Designing an antibody Fv against a YolD-like protein

The target is a YolD-like protein from Bacillota: MPIRVRAQRAQMFQSFDSLRGFREIIKQTERIIVPKRELSNDDLELLDRTVHQVQPGMVIKVIYYDKGQYVQFKGKVAKLDFENKKIQIVKKTLDLNDIVEMDIE

The starting Fv, numbered sequentially along each chain, is: VH: EVQLVQSGAEVKKPGESLKISCKGSGYDTTIYIVGWVRQMPGKGLEWMGIIYSFLRTTRYSPSFQGQVTISADKSITTAYLQWSSLKASDTAMYYCARYNRATGRGFDHWGQGTLVTVSS VL: DIVMTQTPLSSPVTLGQPASISCRSSQSLLNSNGKNKLYWLQQRPGQPPRLLIYEASNRASGVPDRFSGSGAGTDFTLKISRVEAEDVGVYYCMQRKSKPYTFGGGTKVEIK

In silico complex, binder last:
């Protein structure tokens, strides 16, 4: 852990001995939670078709909802389990319900 | 020629469970996207819900949310509509309709209908 | 929900004469890709619904050319240029712009 980082945090802590309040403000401002949007009918139809075309070994890019934020991830499909609504990309297993966009590269 | 074949008519009592089916047949047995439609005696058409078969995602119309369950089999050749506890007001004709996004034409294949009668 | 309003509720028509059915939506059905997500269905007596017109103006396979659809945005029309005996039934408009999909109340076409 870099010494610079610890020194900077220590300096900020010294400037406030309500440093707890500053950290709480930072946590609040760093946590931008967006609501999960419902996909349009056209987006669902397109996603359903794309999922039909995906096979293990393909490289895909996905956008999925994770803990209040949308995350982009790209990788090779390892497993696809339609029945359980799961897709594994590299080592990451995602729920199809959380995916909002999928592109086959 | 029939491309969606629904299960036969049902006569049930209130409180009983029921699962009716809609099976793809012909040269392409895949159901793709299936909608279920209710038609009460002498009334118009009502969308109940849609299943996106590859995503396994269902979307229900608000008045049917929690009232029925829409599902599909492992091979994505049969869609189901089911009730855990039927009411007399569930007496109606039920249609399934299929939409293949590759054709882009909307719900162009319809089942023959399943008449469900619920009476004491 | 997008409300779909059809007029008339009943359309008695002399055989061989035209029929016109109106469908109005509470919101624009124009999609971002330029297509109107409006569909017309025919239900003959005792039969399941049948797709007639997709995306406002395109005839489905096997639909005679006496059926035509027109309109955009919130106002759509189905026309039958010359009503035949086999055209008796109830006609529904349906939107697929947003969930839930919704139908109009239906227009009964009958021979007077």
């Amino acid at each position: 852990m870099p010494i610079r980082v610890r020194a900077q945090r220590a300096q900020m802590f010294q400037s406030f001995d309500s440093l707890r309040g500053f950290r709480e403000i930072i946590k609040q401002t760093e946590r931008i939670i967006v609501p999960k949007r419902e996909l349009s009918n056209d987006d669902l139809e397109l996603l359903d078709r794309t999922v039909h075309q995906v096979q293990p070994g393909m490289v895909i890019k996905v956008i999925y909802y994770d803990k209040g934020q949308y995350v982009q991830f790209k990788g090779k499909v390892a497993k696809l389990d339609f029945e359980n609504k799961k897709i594994q990309i590299v080592k990451k297993t995602l729920d199809l319900n959380d995916i909002v966009e999928m592109d086959i590269e | 020629e029939v491309q969606l074949v629904q299960s036969g008519a049902e006569v049930k009592k209130p409180g009983e469970s029921l699962k009716i089916s809609c099976k793809g047949s012909g040269y392409d047995t895949t159901i793709y996207i299936v909608g279920w439609v209710r038609q009460m005696p002498g009334k118009g058409l009502e969308w109940m819900g849609i299943i996106y078969s590859f995503l396994r995602t269902t979307r229900y119309s608000p008045s049917f949310q929690g009232q029925v369950t829409i599902s599909a089999d492992k091979s994505i050749t049969t869609a189901y509509l089911q009730w855990s506890s039927l009411k007399a007001s569930d007496t109606a004709m039920y249609y399934c309709a299929r939409y293949n996004r590759a054709t882009g034409r909307g719900f162009d294949h319809w089942g023959q209908g399943t008449l469900v009668t619920v009476s004491s | 929900d997008i409300v779909m309003t059809q007029t008339p509720l009943s359309s008695p028509v002399t055989l061989g004469q035209p029929a016109s059915i109106s469908c109005r939506s509470s919101q624009s059905l124009l999609n971002s890709n330029g297509k109107n997500k409006l569909y017309w269905l025919q239900q003959r007596p005792g039969q399941p619904p049948r797709l007639l017109i997709y995306e406002a103006s395109n005839r489905a396979s096997g639909v005679p050319d006496r059926f035509s659809g027109s309109g955009a945005g919130t106002d759509f029309t189905l026309k039958i240029s010359r009503v035949e005996a086999e055209d008796v039934g109830v006609y529904y408009c349906m939107q697929r712009k947003s969930k839930p999909y919704t139908f109009g109340g239906g227009t009964k076409v009958e021979i007077k």

Every structure here is a computed model, and every binding outcome is a prediction drawn from it rather than a measurement.

The first design replaces Y to L at position H:52 and R to H at position L:96 (H: and L: mark the heavy and light chains, and unprefixed residues are the target's). Predicted binding is much weaker. H:Y52 originally rests against L44, E45 and D48, while L:R96 forms a salt bridge with E45. The variant cannot be placed reliably, so lost packing and charge pairing are only plausible causes.

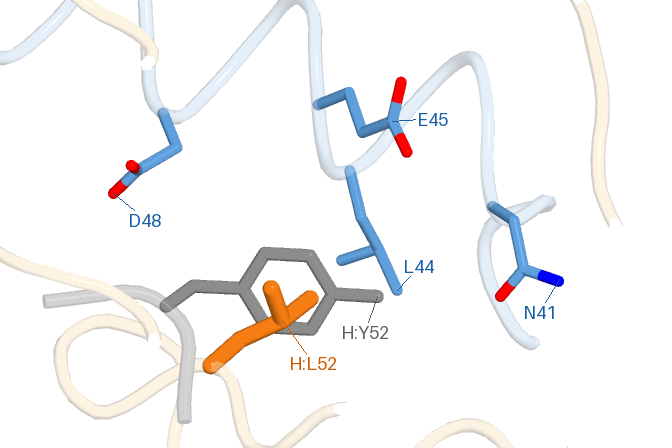
Y to L at H:52 beside N41, L44, E45 and D48, with the old side chain gray, the new one orange and target residues blue. In every panel, a dashed line is a polar contact in that particular model; a bond that most other predictions lack is treated as absent in the text.

Again from the start, F to A at position H:54 with R to S at position H:56 is predicted to be deleterious. The original side chains lie against D48 and H52, and against K85, respectively. Smaller residues could keep the backbone hydrogen bonds but probably cover less surface, although no dependable model shows this.

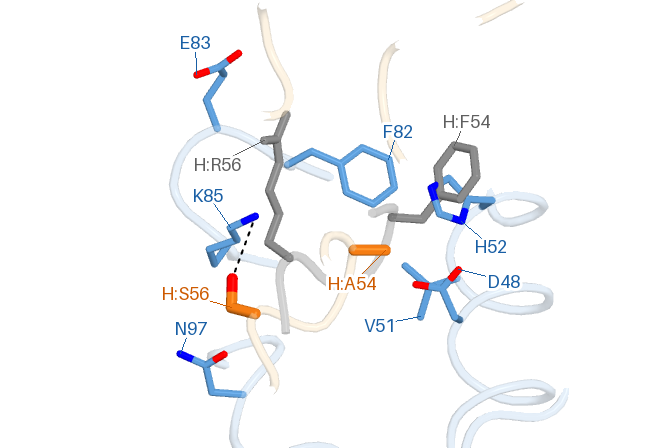
F to A at H:54 and R to S at H:56, near D48, H52 and K85.

Combining I to T at position H:33, Y to F at position H:52 and R to T at position H:101 reduces predicted binding. All three original residues touch E45, and H:R101 pairs with its charge. Disturbing them together may be costly, but the new arrangement is uncertain.

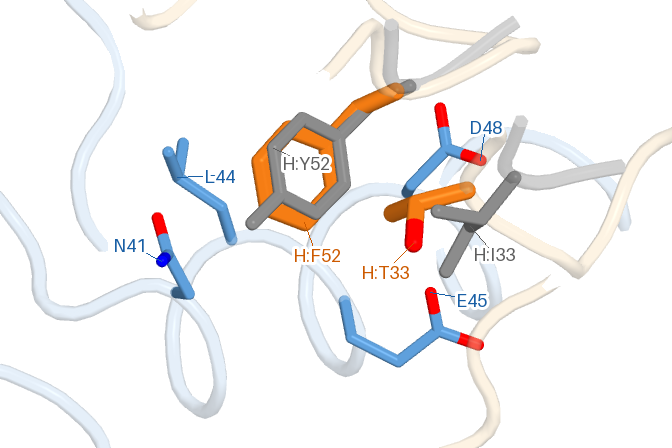
Y to F at H:52 and I to T at H:33, near L44, E45 and D48.

With Y to D at position H:52, Y to P at position H:99 and R to K at position L:96, predicted binding is greatly reduced. No trustworthy complex emerges. Two rings that contact E45 are removed, and an aspartate near E45 and D48 would probably be repelled.

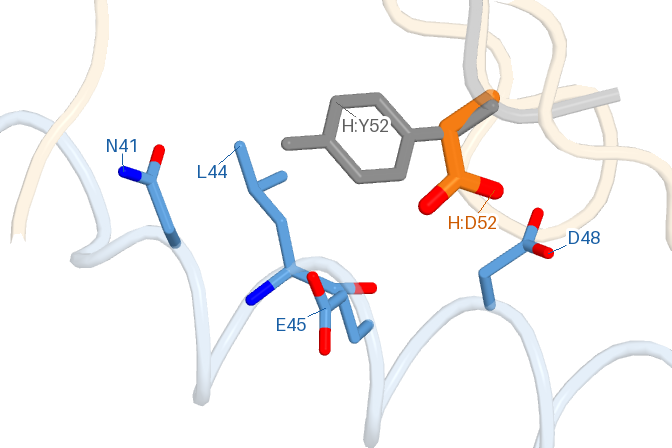
Y to D at H:52, overlaid on the earlier complex near E45 and D48.

The next design makes four replacements: F to Y at position H:54, R to Y at position H:56, R to P at position H:101 and R to H at position L:96. Predicted binding is about unchanged. H:Y54 lies against L47 and V51 and hydrogen bonds to the backbone of target L96, while H:Y56 gives up K85 and only grazes F82. Both arginine salt bridges to E45 disappear, but H:P101 meets E45, D48 and R49, and H:S53 gains hydrogen bonds to D48. Gains seem to offset losses, and the starting design is retained.

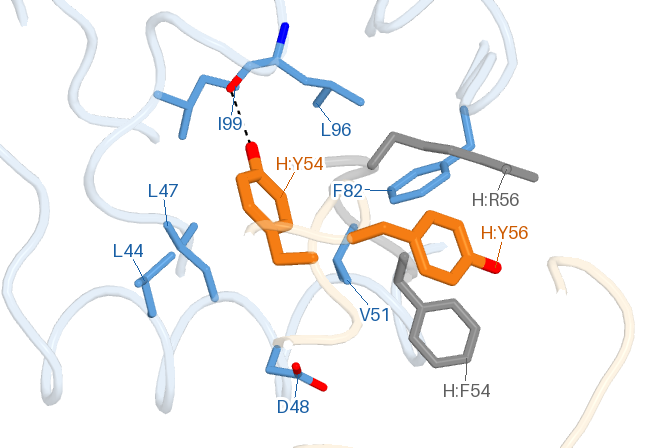
F to Y at H:54 and R to Y at H:56, near L47, V51, F82 and L96.

Together, Y to D at position H:52, R to E at position H:56, Y to K at position H:99 and K to I at position L:97 are predicted to be strongly deleterious. The binding geometry is unresolved. Acids replace residues that contacted E45, D48 and K85, and added negative charge likely suits this mostly acidic site poorly.

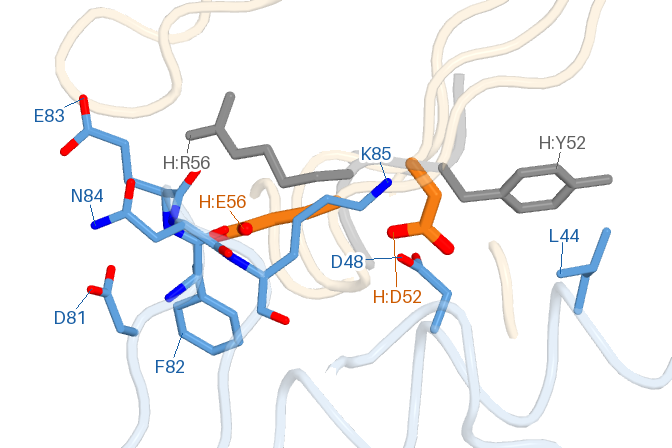
Y to D at H:52 and R to E at H:56, overlaid on the earlier complex near D48, E83 and K85.

Another design carries Y to F at position H:52, L to D at position H:55, R to Y at position H:59 and R to Q at position H:101. Its predicted binding is far weaker. Likely causes, absent a reliable model, are removing the arginines that pair with E38 and E45 and putting an acid where leucine met L47 and D48.

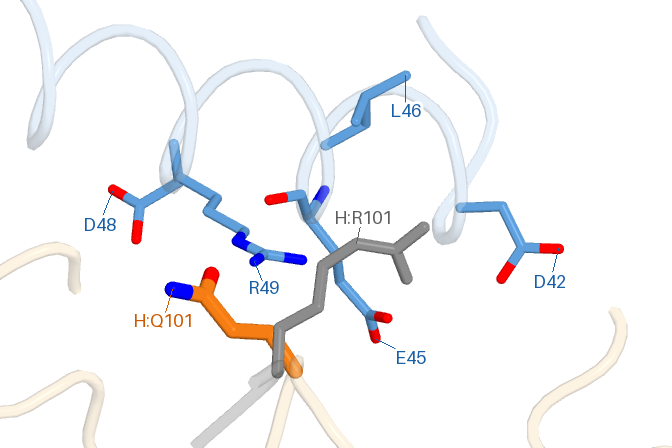
R to Q at H:101, overlaid on the earlier complex near E45, L46 and R49.

Still from the start, Y to F at position H:52, N to D at position H:100 and R to T at position H:101 improve predicted binding. H:F52 keeps the ring's contacts and adds N41, suggesting that the hydroxyl is dispensable. H:T101 touches E45 without a salt bridge, and H:D100 just reaches the oppositely charged R49. The same H:F52 and H:T101 fared poorly alongside H:T33 and without H:D100, so context matters. This becomes the best design so far.

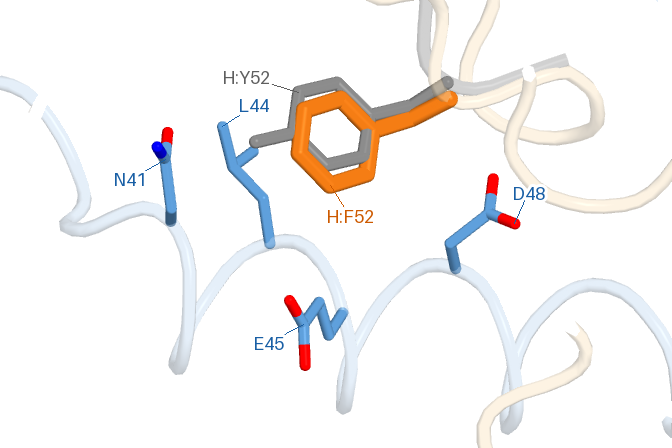
Y to F at H:52, beside N41, L44, E45 and D48.

Added to that design are S to P at position H:53, R to Q at position H:56, T to I at position H:57 and R to S at position H:105. Predicted binding is much stronger. H:Q56 stays against K85 and hydrogen bonds to the F82 backbone, while H:L55 gains a backbone hydrogen bond to K85. H:I57 offers L44 a more hydrophobic partner than threonine. H:P53 scarcely reaches D48 but may stiffen its loop, and H:105 makes no lasting contact either way. No single replacement can be credited, and all four carry forward.

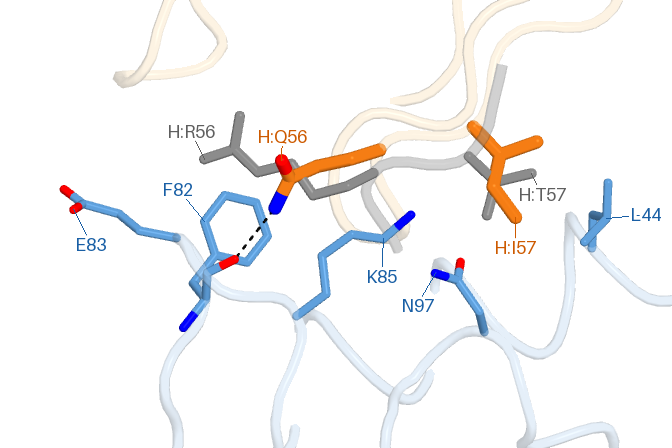
R to Q at H:56 and T to I at H:57, near L44, F82 and K85.

Next, I to T at position H:33, A to G at position H:102 and T to S at position H:103 are predicted to be beneficial. H:T33 keeps E45 but releases D48, H:G102 brushes E45 and R49, and H:S103 stays clear. H:Y99 gains contacts with N41 and D42, while L:R96 loses its salt bridge to E45. Smaller side chains may let the loops settle differently. All three are kept.

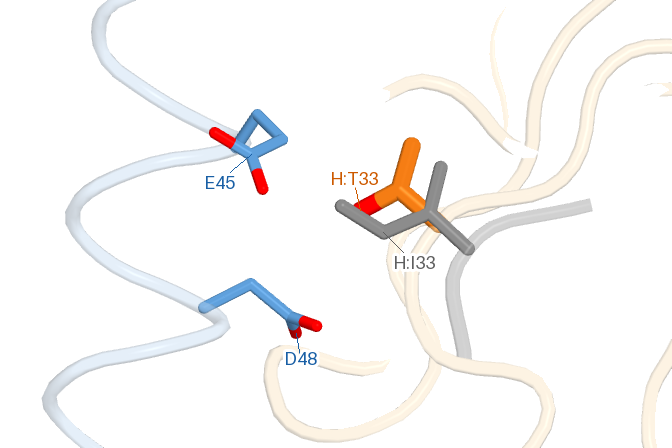
I to T at H:33, beside E45 and D48.

With T to L at position H:30, F to S at position H:52 and D to E at position H:100, predicted binding is sharply reduced. H:L30 makes fuller contact with target H52, and H:E100 preserves the salt bridge that H:D100 now makes with R49. H:S52, however, loses N41 and E45, and neighboring H:F54 and H:L55 lose some packing. The missing ring is the likeliest cause, though it is not tested alone.

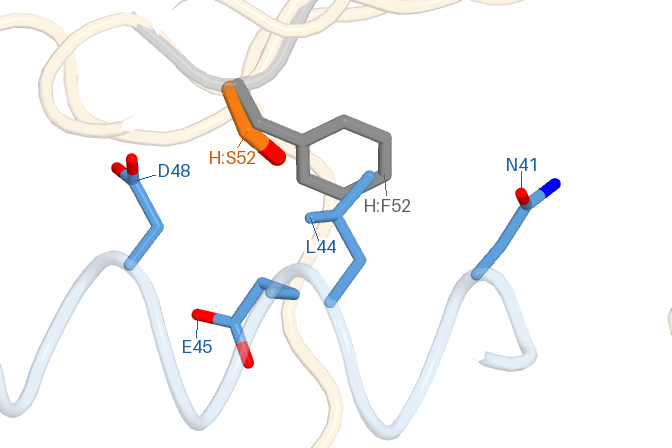
F to S at H:52, beside N41, L44, E45 and D48.

Returning to the best design so far, T to I at position H:33, F to A at position H:54 and Y to F at position L:101 give much weaker predicted binding. H:I33 regains D48, H:A54 still meets D48 and H52, and L:F101 still meets N41. H:Y99 loses N41 and D42, but light-chain bonds to D42 and E45 return, so the contacts do not readily explain so large a drop.

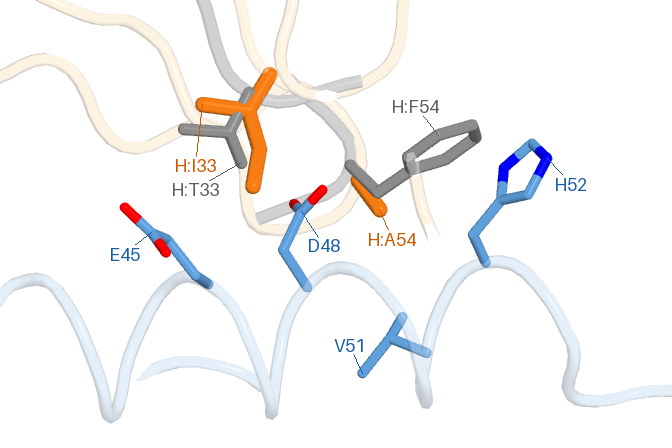
F to A at H:54 and T to I at H:33, near E45, D48, V51 and H52.

On the same parent, F to L at position H:107 with P to F at position L:100 is predicted to be beneficial. Neither position steadily contacts the target before or after, so the effect is presumably indirect. L:K99 gains packing with E38 and a backbone hydrogen bond to N41, while H:Y99 loses most of its contacts. This is now the best design so far.

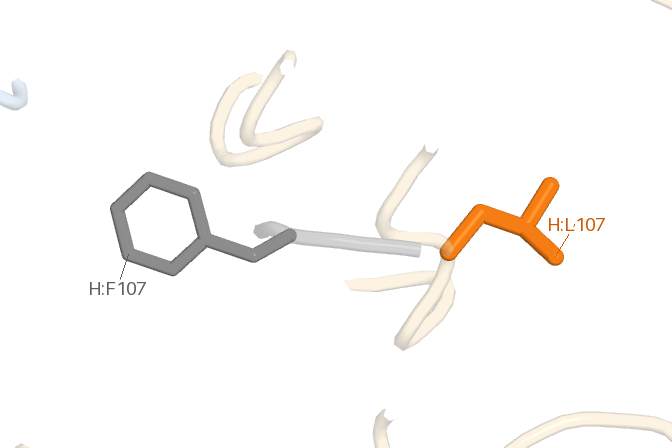
F to L at H:107, with the earlier binder overlaid on this design and no target residue close enough to draw.

The replacements Q to R at position H:56, Y to S at position H:99 and Y to W at position L:101 weaken predicted binding. H:R56 matches glutamine's contacts, H:S99 hydrogen bonds to E45, and L:R96 gains salt bridges to D42 and E45. Yet L:W101 hardly reaches N41 and H:L55 loses L44, so lost packing may outweigh the polar gains.

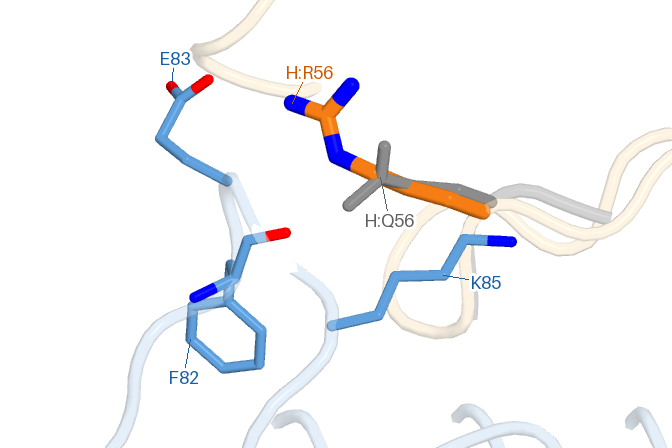
Q to R at H:56, beside F82, E83 and K85.

When the best design so far instead receives T to V at position H:33, G to Q at position H:102 and Y to R at position L:101, predicted binding is reduced. H:V33 adds contact with D48, and L:R101 trades packing against N41 for a salt bridge with E45. H:Q102 lacks the backbone hydrogen bond that glycine makes to E45 in the parent. Again, extra charge pairs apparently fail to compensate.

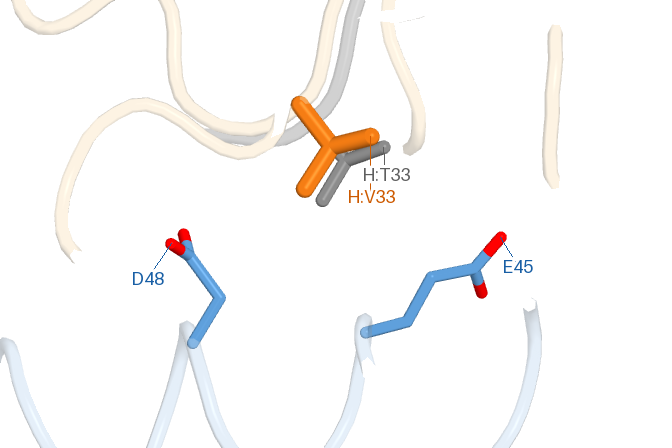
T to V at H:33, beside E45 and D48.

The best design overall carries H:T33, H:F52, H:P53, H:Q56, H:I57, H:D100, H:T101, H:G102, H:S103, H:S105, H:L107 and L:F100. Its interface is confidently modeled, and its predicted binding is much stronger than at the start.

Its sequence is: VH: EVQLVQSGAEVKKPGESLKISCKGSGYDTTIYTVGWVRQMPGKGLEWMGIIFPFLQITRYSPSFQGQVTISADKSITTAYLQWSSLKASDTAMYYCARYDTGSGSGLDHWGQGTLVTVSS VL: DIVMTQTPLSSPVTLGQPASISCRSSQSLLNSNGKNKLYWLQQRPGQPPRLLIYEASNRASGVPDRFSGSGAGTDFTLKISRVEAEDVGVYYCMQRKSKFYTFGGGTKVEIK

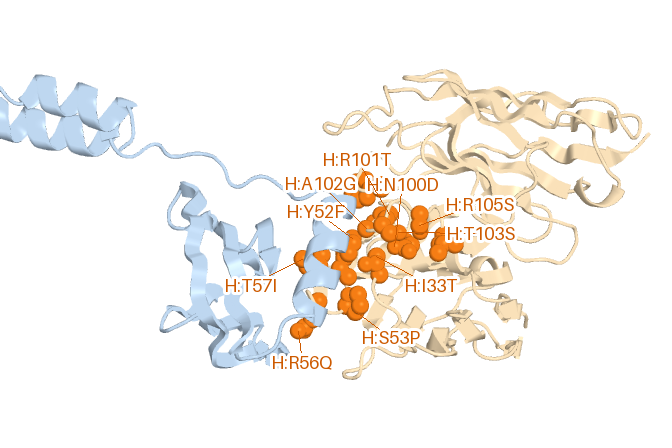
The final complex, with the target pale blue, the binder pale orange and side chains that differ from the start as orange spheres.

For this target, the predictions favor a hydrophobic heavy-chain CDR2 against the helix bearing L44, L47 and D48: rings at H:52 and H:54, aliphatic side chains at H:55 and H:57, and backbone hydrogen bonds to D48 and K85, with H:Q56 reaching F82. Near E45 they favor small residues at H:33, H:101 and H:102, and against N41, tyrosine at L:101. Charge pairs surround this core: H:R59 and L:K99 with E38, L:K37 with D42, H:K74 with E83, and H:D100 with R49. They disfavor losing the ring at H:52, alanine at H:54, acids in that loop, and trading packing for more salt bridges to E45. Because the replacements come in groups, each single-position preference remains an inference.